Interviewer: What surface does this nanobody cover on its target, transcription termination factor Rho from Bacillales?

The target sequence: MNWEDVCQAFPEQWVLIEAVQAHTNEESERILDEIAPLKKFSNSPDAMRAYQKIHRNDPRRELYVLHTSRKEPNIIEKKWVGVRK

The starting nanobody: DVQLVESGGGLVQAGGSLRLSCAASGFTLGGYSTYWGRQAPGKGREWVSGIYDDDGLIAYASSVKGRFTISRDNAKNTLYLQMNNLKPEDTALYYCAKVDTAGRRKLYWGQGTQVTVSS

Designer: It covers a patch of strands and the neighbouring N-terminal helix, where nonpolar side chains lie among charged ones. Every structure and outcome here is computed, with nothing measured in an assay. Numbering runs sequentially along each chain rather than following an antibody scheme.

Interviewer: The first step edits the binder with Y35F and Y52W. In CDR1, Y35 hydrogen-bonds to target E34; in CDR2, Y52 rests on target M1, A36 and P37. Does binding get worse or better?

Designer: Far worse, the prediction says, and the binder cannot be placed reliably. The lost hydroxyl or the bulkier ring could be responsible. The starting design remains the template, meaning the best design so far, on which each step builds.

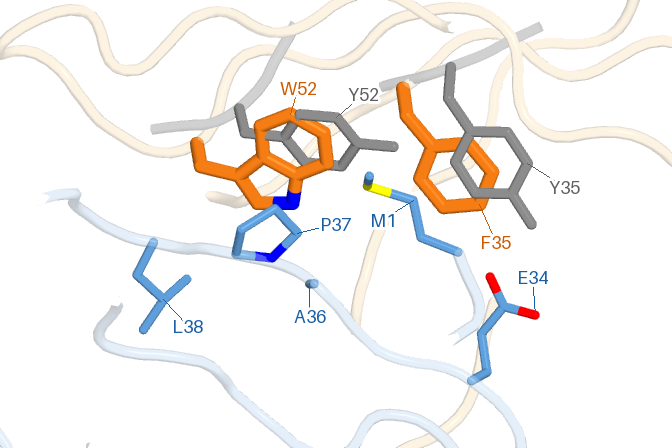
Y35F and Y52W, with old side chains in gray, new ones in orange, and target M1, E34, A36, P37 and L38 in blue. Only one of the repeated predictions is pictured each time, with dashes for its possible hydrogen bonds; some don't hold up in repeat predictions, and the text doesn't count them.

Interviewer: Is Y52M alone, replacing that ring against target M1, A36 and P37, favourable?

Designer: No, it is predicted to be unfavourable, and its pose is uncertain. A flexible methionine probably cannot reproduce the ring's flat packing surface.

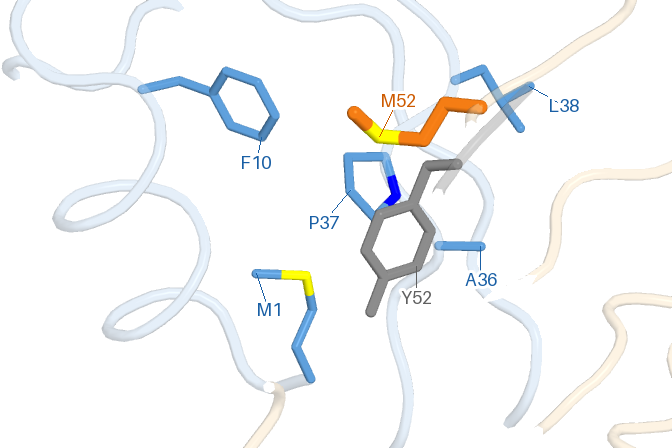
Y52M with target M1, F10, A36, P37 and L38.

Interviewer: A59, in CDR2, sits against target F10. Is the A59W variant a stronger binder than the template, or a weaker one?

Designer: A much weaker one, as modelled. No dependable pose emerges, but tryptophan may simply overfill a space that suits a methyl group.

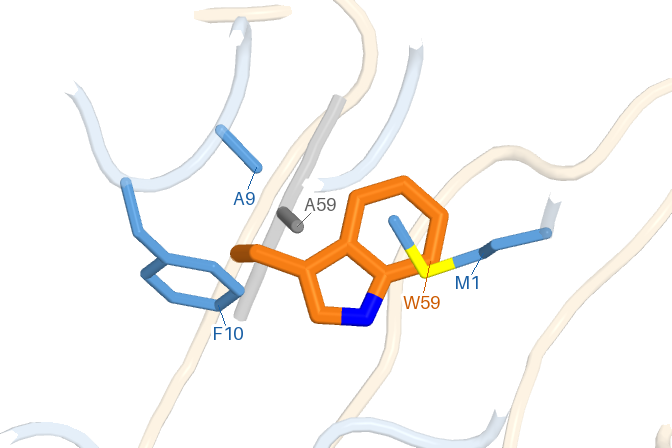
A59W with target M1, A9 and F10.

Interviewer: L107, in CDR3, leans on target E34. Does L107K do anything to binding?

Designer: Not really; it is computed to be neutral, so the template stays. Lysine finds no lasting contact despite the nearby acid, which suggests that leucine contributes little here.

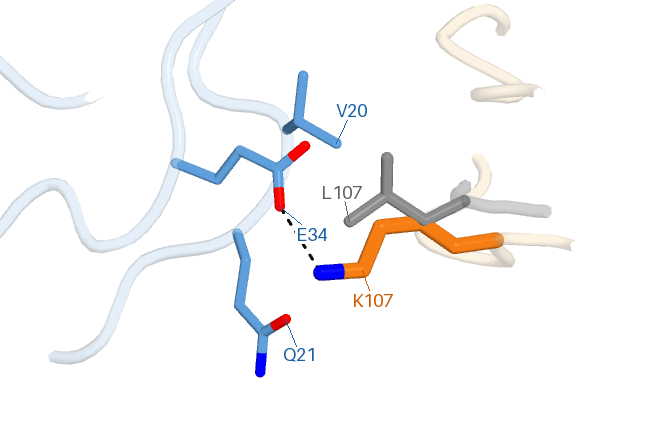
L107K with target V20, Q21 and E34.

Interviewer: And with L107I, replacing the same leucine beside target E34, is binding worse or better?

Designer: Better, by prediction, and L107I enters the template. Isoleucine touches target V20 and Q21 as well as E34. Branching nearer the backbone probably puts its nonpolar bulk where this strand surface can meet it.

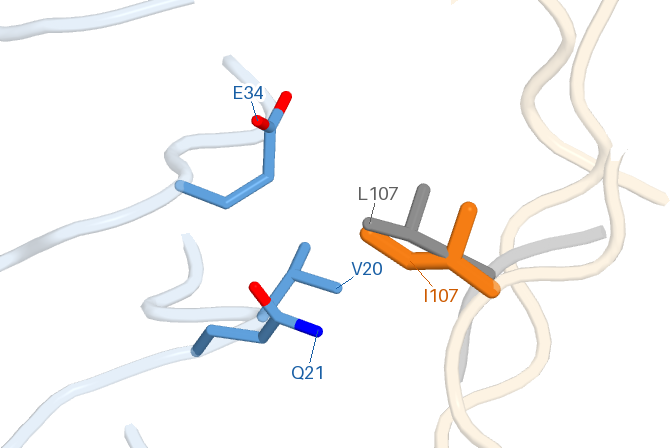
L107I with target V20, Q21 and E34.

Interviewer: D53, in CDR2, has no consistent contact with the target. Is D53G favourable?

Designer: Yes, the predicted gain is large, and the edit is carried forward. Glycine only grazes target L38, but binder L57 gains contact with target K39, and binder T101 with target V20. Removing a charge or freeing the backbone may let the loops settle more snugly.

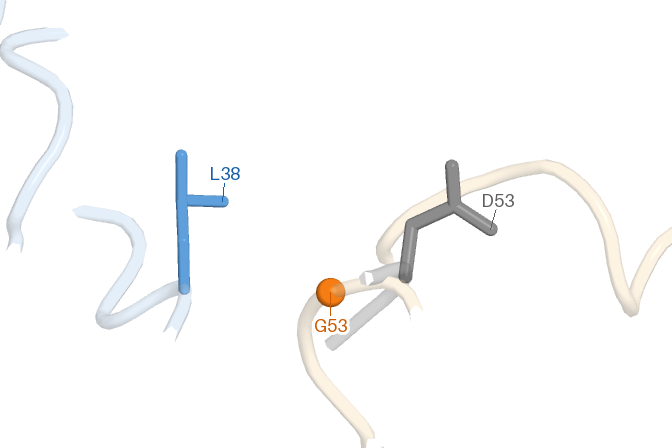
D53G with target L38.

Interviewer: D55, also in CDR2, forms a salt bridge with target K39. Does D55Y make a stronger binder or a weaker one?

Designer: A weaker one is expected, so D55 stays. Tyrosine lies against K39, but that packing apparently cannot replace the attraction between opposite charges.

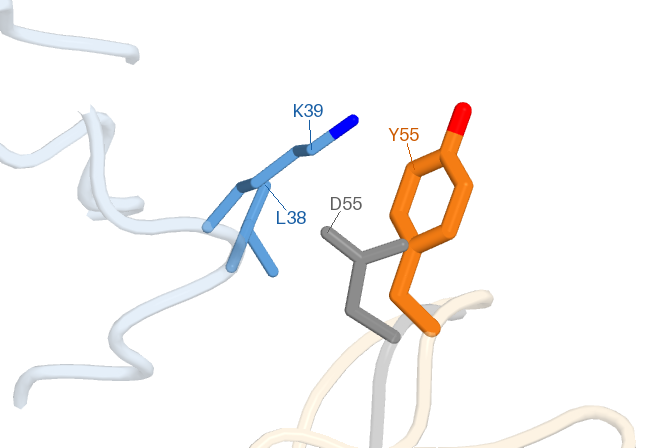
D55Y with target L38 and K39.

Interviewer: Does Y52R, replacing the tyrosine on target M1, A36 and P37, affect binding at all?

Designer: Yes, it sharply weakens predicted binding and leaves no trustworthy pose. A charged, flexible arginine is probably a poor match for that nonpolar patch.

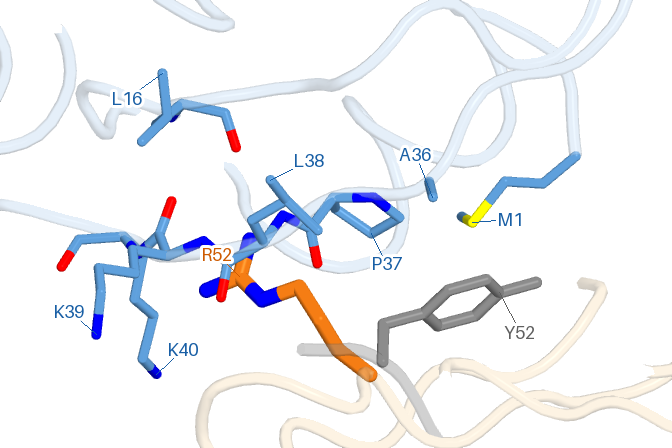
The Y52R variant laid onto the earlier design's pose, with target M1, L16 and A36 through K40.

Interviewer: This step pairs A59P with T101R. Binder A59 touches target F10, while T101, in CDR3, now hydrogen-bonds to target E18 and nestles against E18 and V20. Worse or better?

Designer: Worse in the prediction, so neither is kept. Proline touches target M1 and F10, whereas arginine holds no stable contact. Losing threonine's interactions is a plausible cause, though proline could share the blame.

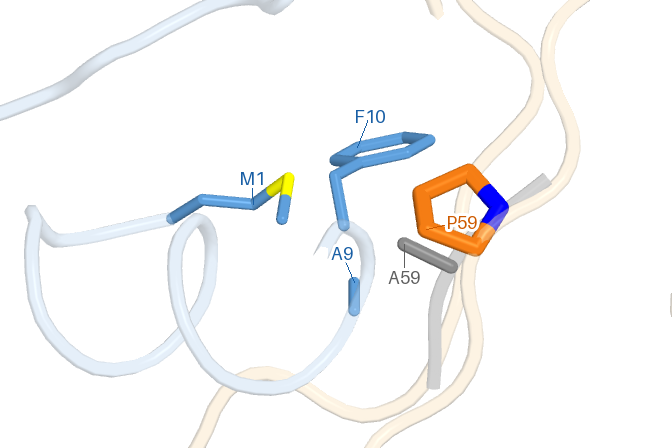
A59P with target M1, A9 and F10.

Interviewer: Y52I with T101Y replaces both the ring on target M1, A36 and P37 and the threonine on target E18 and V20. Is that favourable?

Designer: No, it is computed to be highly unfavourable. The pose is too uncertain for contacts to explain why, and either edit could contribute.

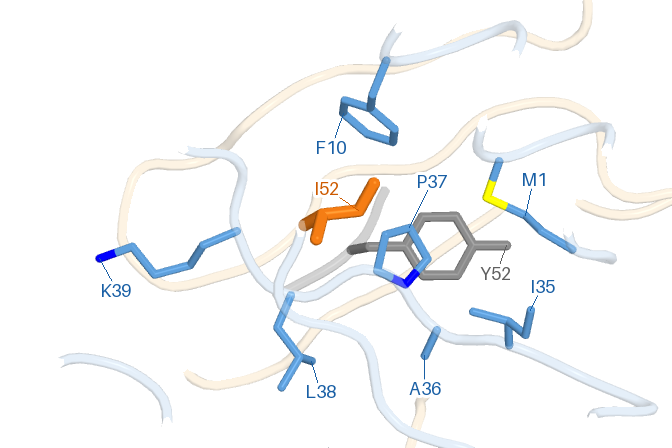
Y52I with target M1, F10 and I35 through K39.

Interviewer: Take G31K with V99I. G31, in CDR1, has no regular target contact, and V99, in CDR3, meets target V20. Stronger or weaker?

Designer: Stronger, as modelled, and both join the template. I99 still meets V20, while K31 finds no steady partner. The extra carbon may improve nonpolar packing, or lysine may suit the target's acidic residues at a distance, but neither edit can take sole credit.

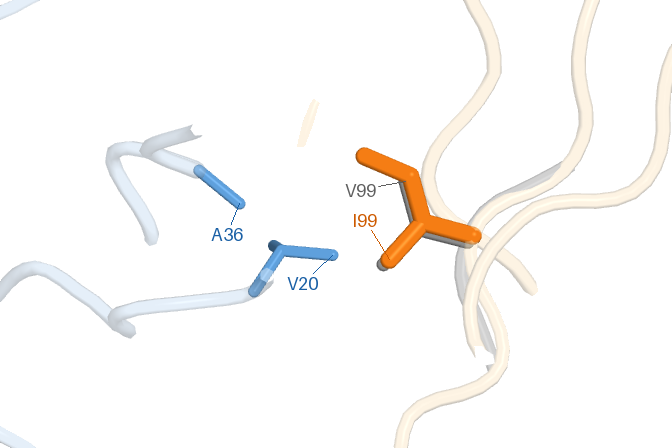
V99I with target V20 and A36.

Interviewer: S33, in CDR1, just brushes target L38, and binder T101 holds target E18 and V20. Do S33Y and T101K together do anything?

Designer: Yes, they weaken predicted binding and are dropped. Y33 hydrogen-bonds to target E18 and R61 and lies against A36 and L38. Binder L57 also gains target P37, and framework S62 hydrogen-bonds to target Q8. However, K101 has no lasting contact, and binder K106 loses target V20. Those losses may outweigh the gains.

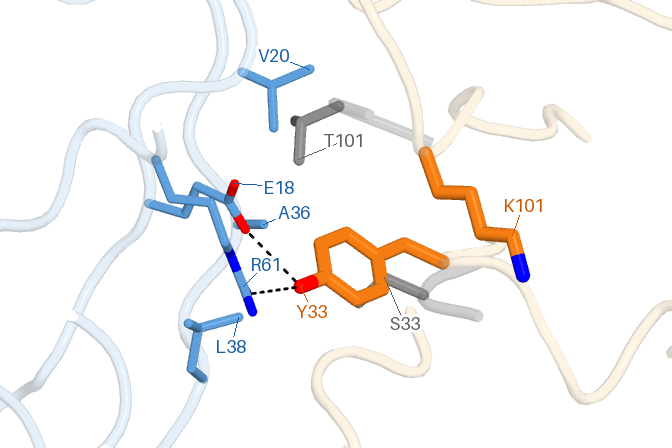
S33Y and T101K with target E18, V20, A36, L38 and R61.

Interviewer: On the current template, D55 still pairs with target K39. Is binding worse or better with D55Y here?

Designer: Worse again, by prediction. Tyrosine once more trades the salt bridge for packing against K39, reinforcing the inference that the charge matters.

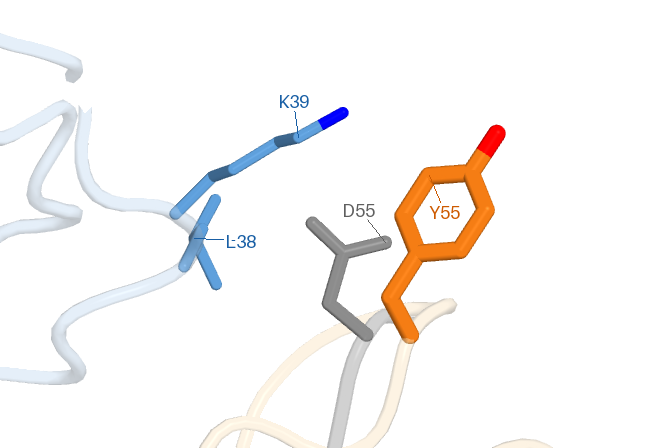
D55Y with target L38 and K39.

Interviewer: Y52V with A59W replaces the ring on target M1, A36 and P37 and the alanine against target F10. Is that favourable?

Designer: No, it is predicted to be strongly unfavourable, with no reliable pose. A59W alone was already very costly in an earlier template, so valine's share is unknown.

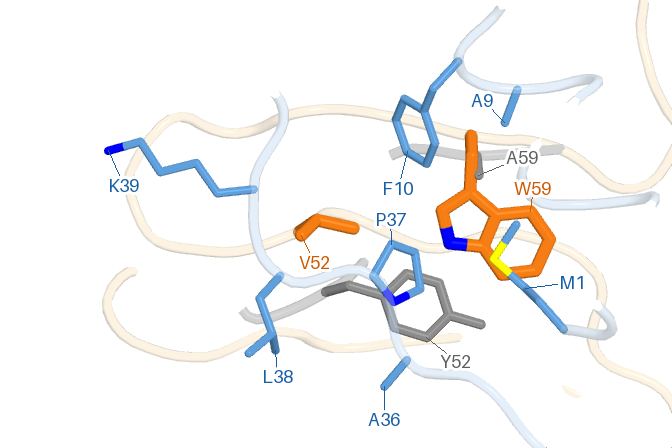
Y52V and A59W with target M1, A9, F10 and A36 through K39.

Interviewer: Does T101K by itself, replacing the threonine on target E18 and V20, give a stronger binder or a weaker one?

Designer: A weaker one, as modelled. Lysine gives up those contacts and only skims target R61, another positive residue. The site seems to prefer a short side chain that both packs and hydrogen-bonds.

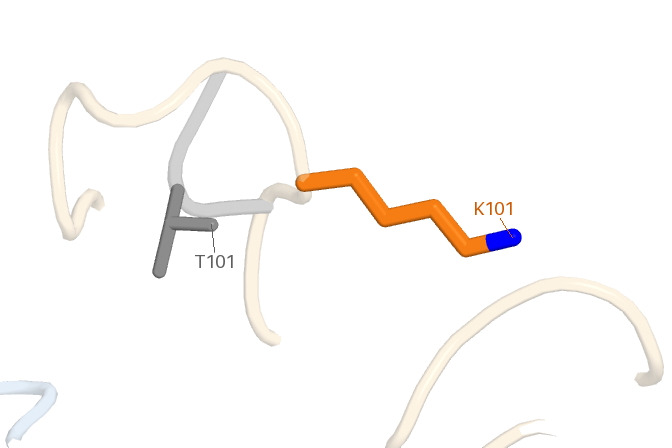
T101K, with the old binder laid onto the new pose and no target residue close enough to draw.

Interviewer: Does Y52L, replacing the ring on target M1, A36 and P37, change binding?

Designer: Yes, predicted binding weakens greatly, so the template stays. Leucine reaches only P37. Framework W47 loses target D5, and binder T101 loses target V20 and its hydrogen bond to E18. Binder S62 gains a hydrogen bond to target Q8, while binder R105 meets target V20 but nears the like charge of target R30. The tyrosine probably helps seat the whole nanobody.

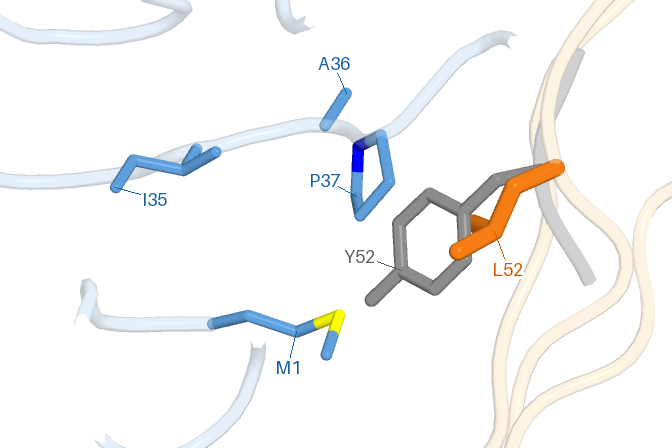
Y52L with target M1, I35, A36 and P37.

Interviewer: Which design comes out best overall?

Designer: The template carrying G31K, D53G, V99I and L107I. It is predicted to bind far better than the start, with a confidently modelled interface.

Its sequence: DVQLVESGGGLVQAGGSLRLSCAASGFTLGKYSTYWGRQAPGKGREWVSGIYGDDGLIAYASSVKGRFTISRDNAKNTLYLQMNNLKPEDTALYYCAKIDTAGRRKIYWGQGTQVTVSS

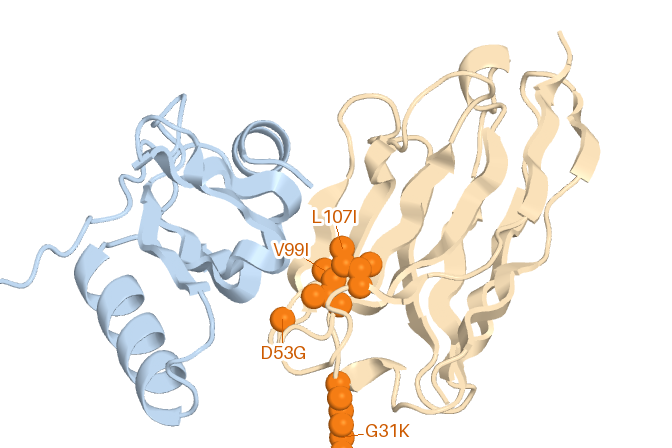
The whole final complex, with the target pale blue, the binder pale orange, and side chains that differ from the start as orange spheres.

Interviewer: What does this target want from a binder?

Designer: In CDR2, the predictions favour tyrosine at 52 against target M1, A36 and P37, an acid at 55 for target K39, and a small alanine at 59 beside target F10. Glycine at 53 does much better than aspartate. Binder W47 on target M1 and D5, and binder L57 on target F10 and L38 through K40, add packing, though neither is varied.

In CDR3, they favour branched nonpolar side chains around target V20, with isoleucine at 107 and possibly 99, plus threonine at 101 to hydrogen-bond with target E18. They argue against replacing binder Y52, removing the charge at 55, crowding 59, or putting a long positive side chain at 101.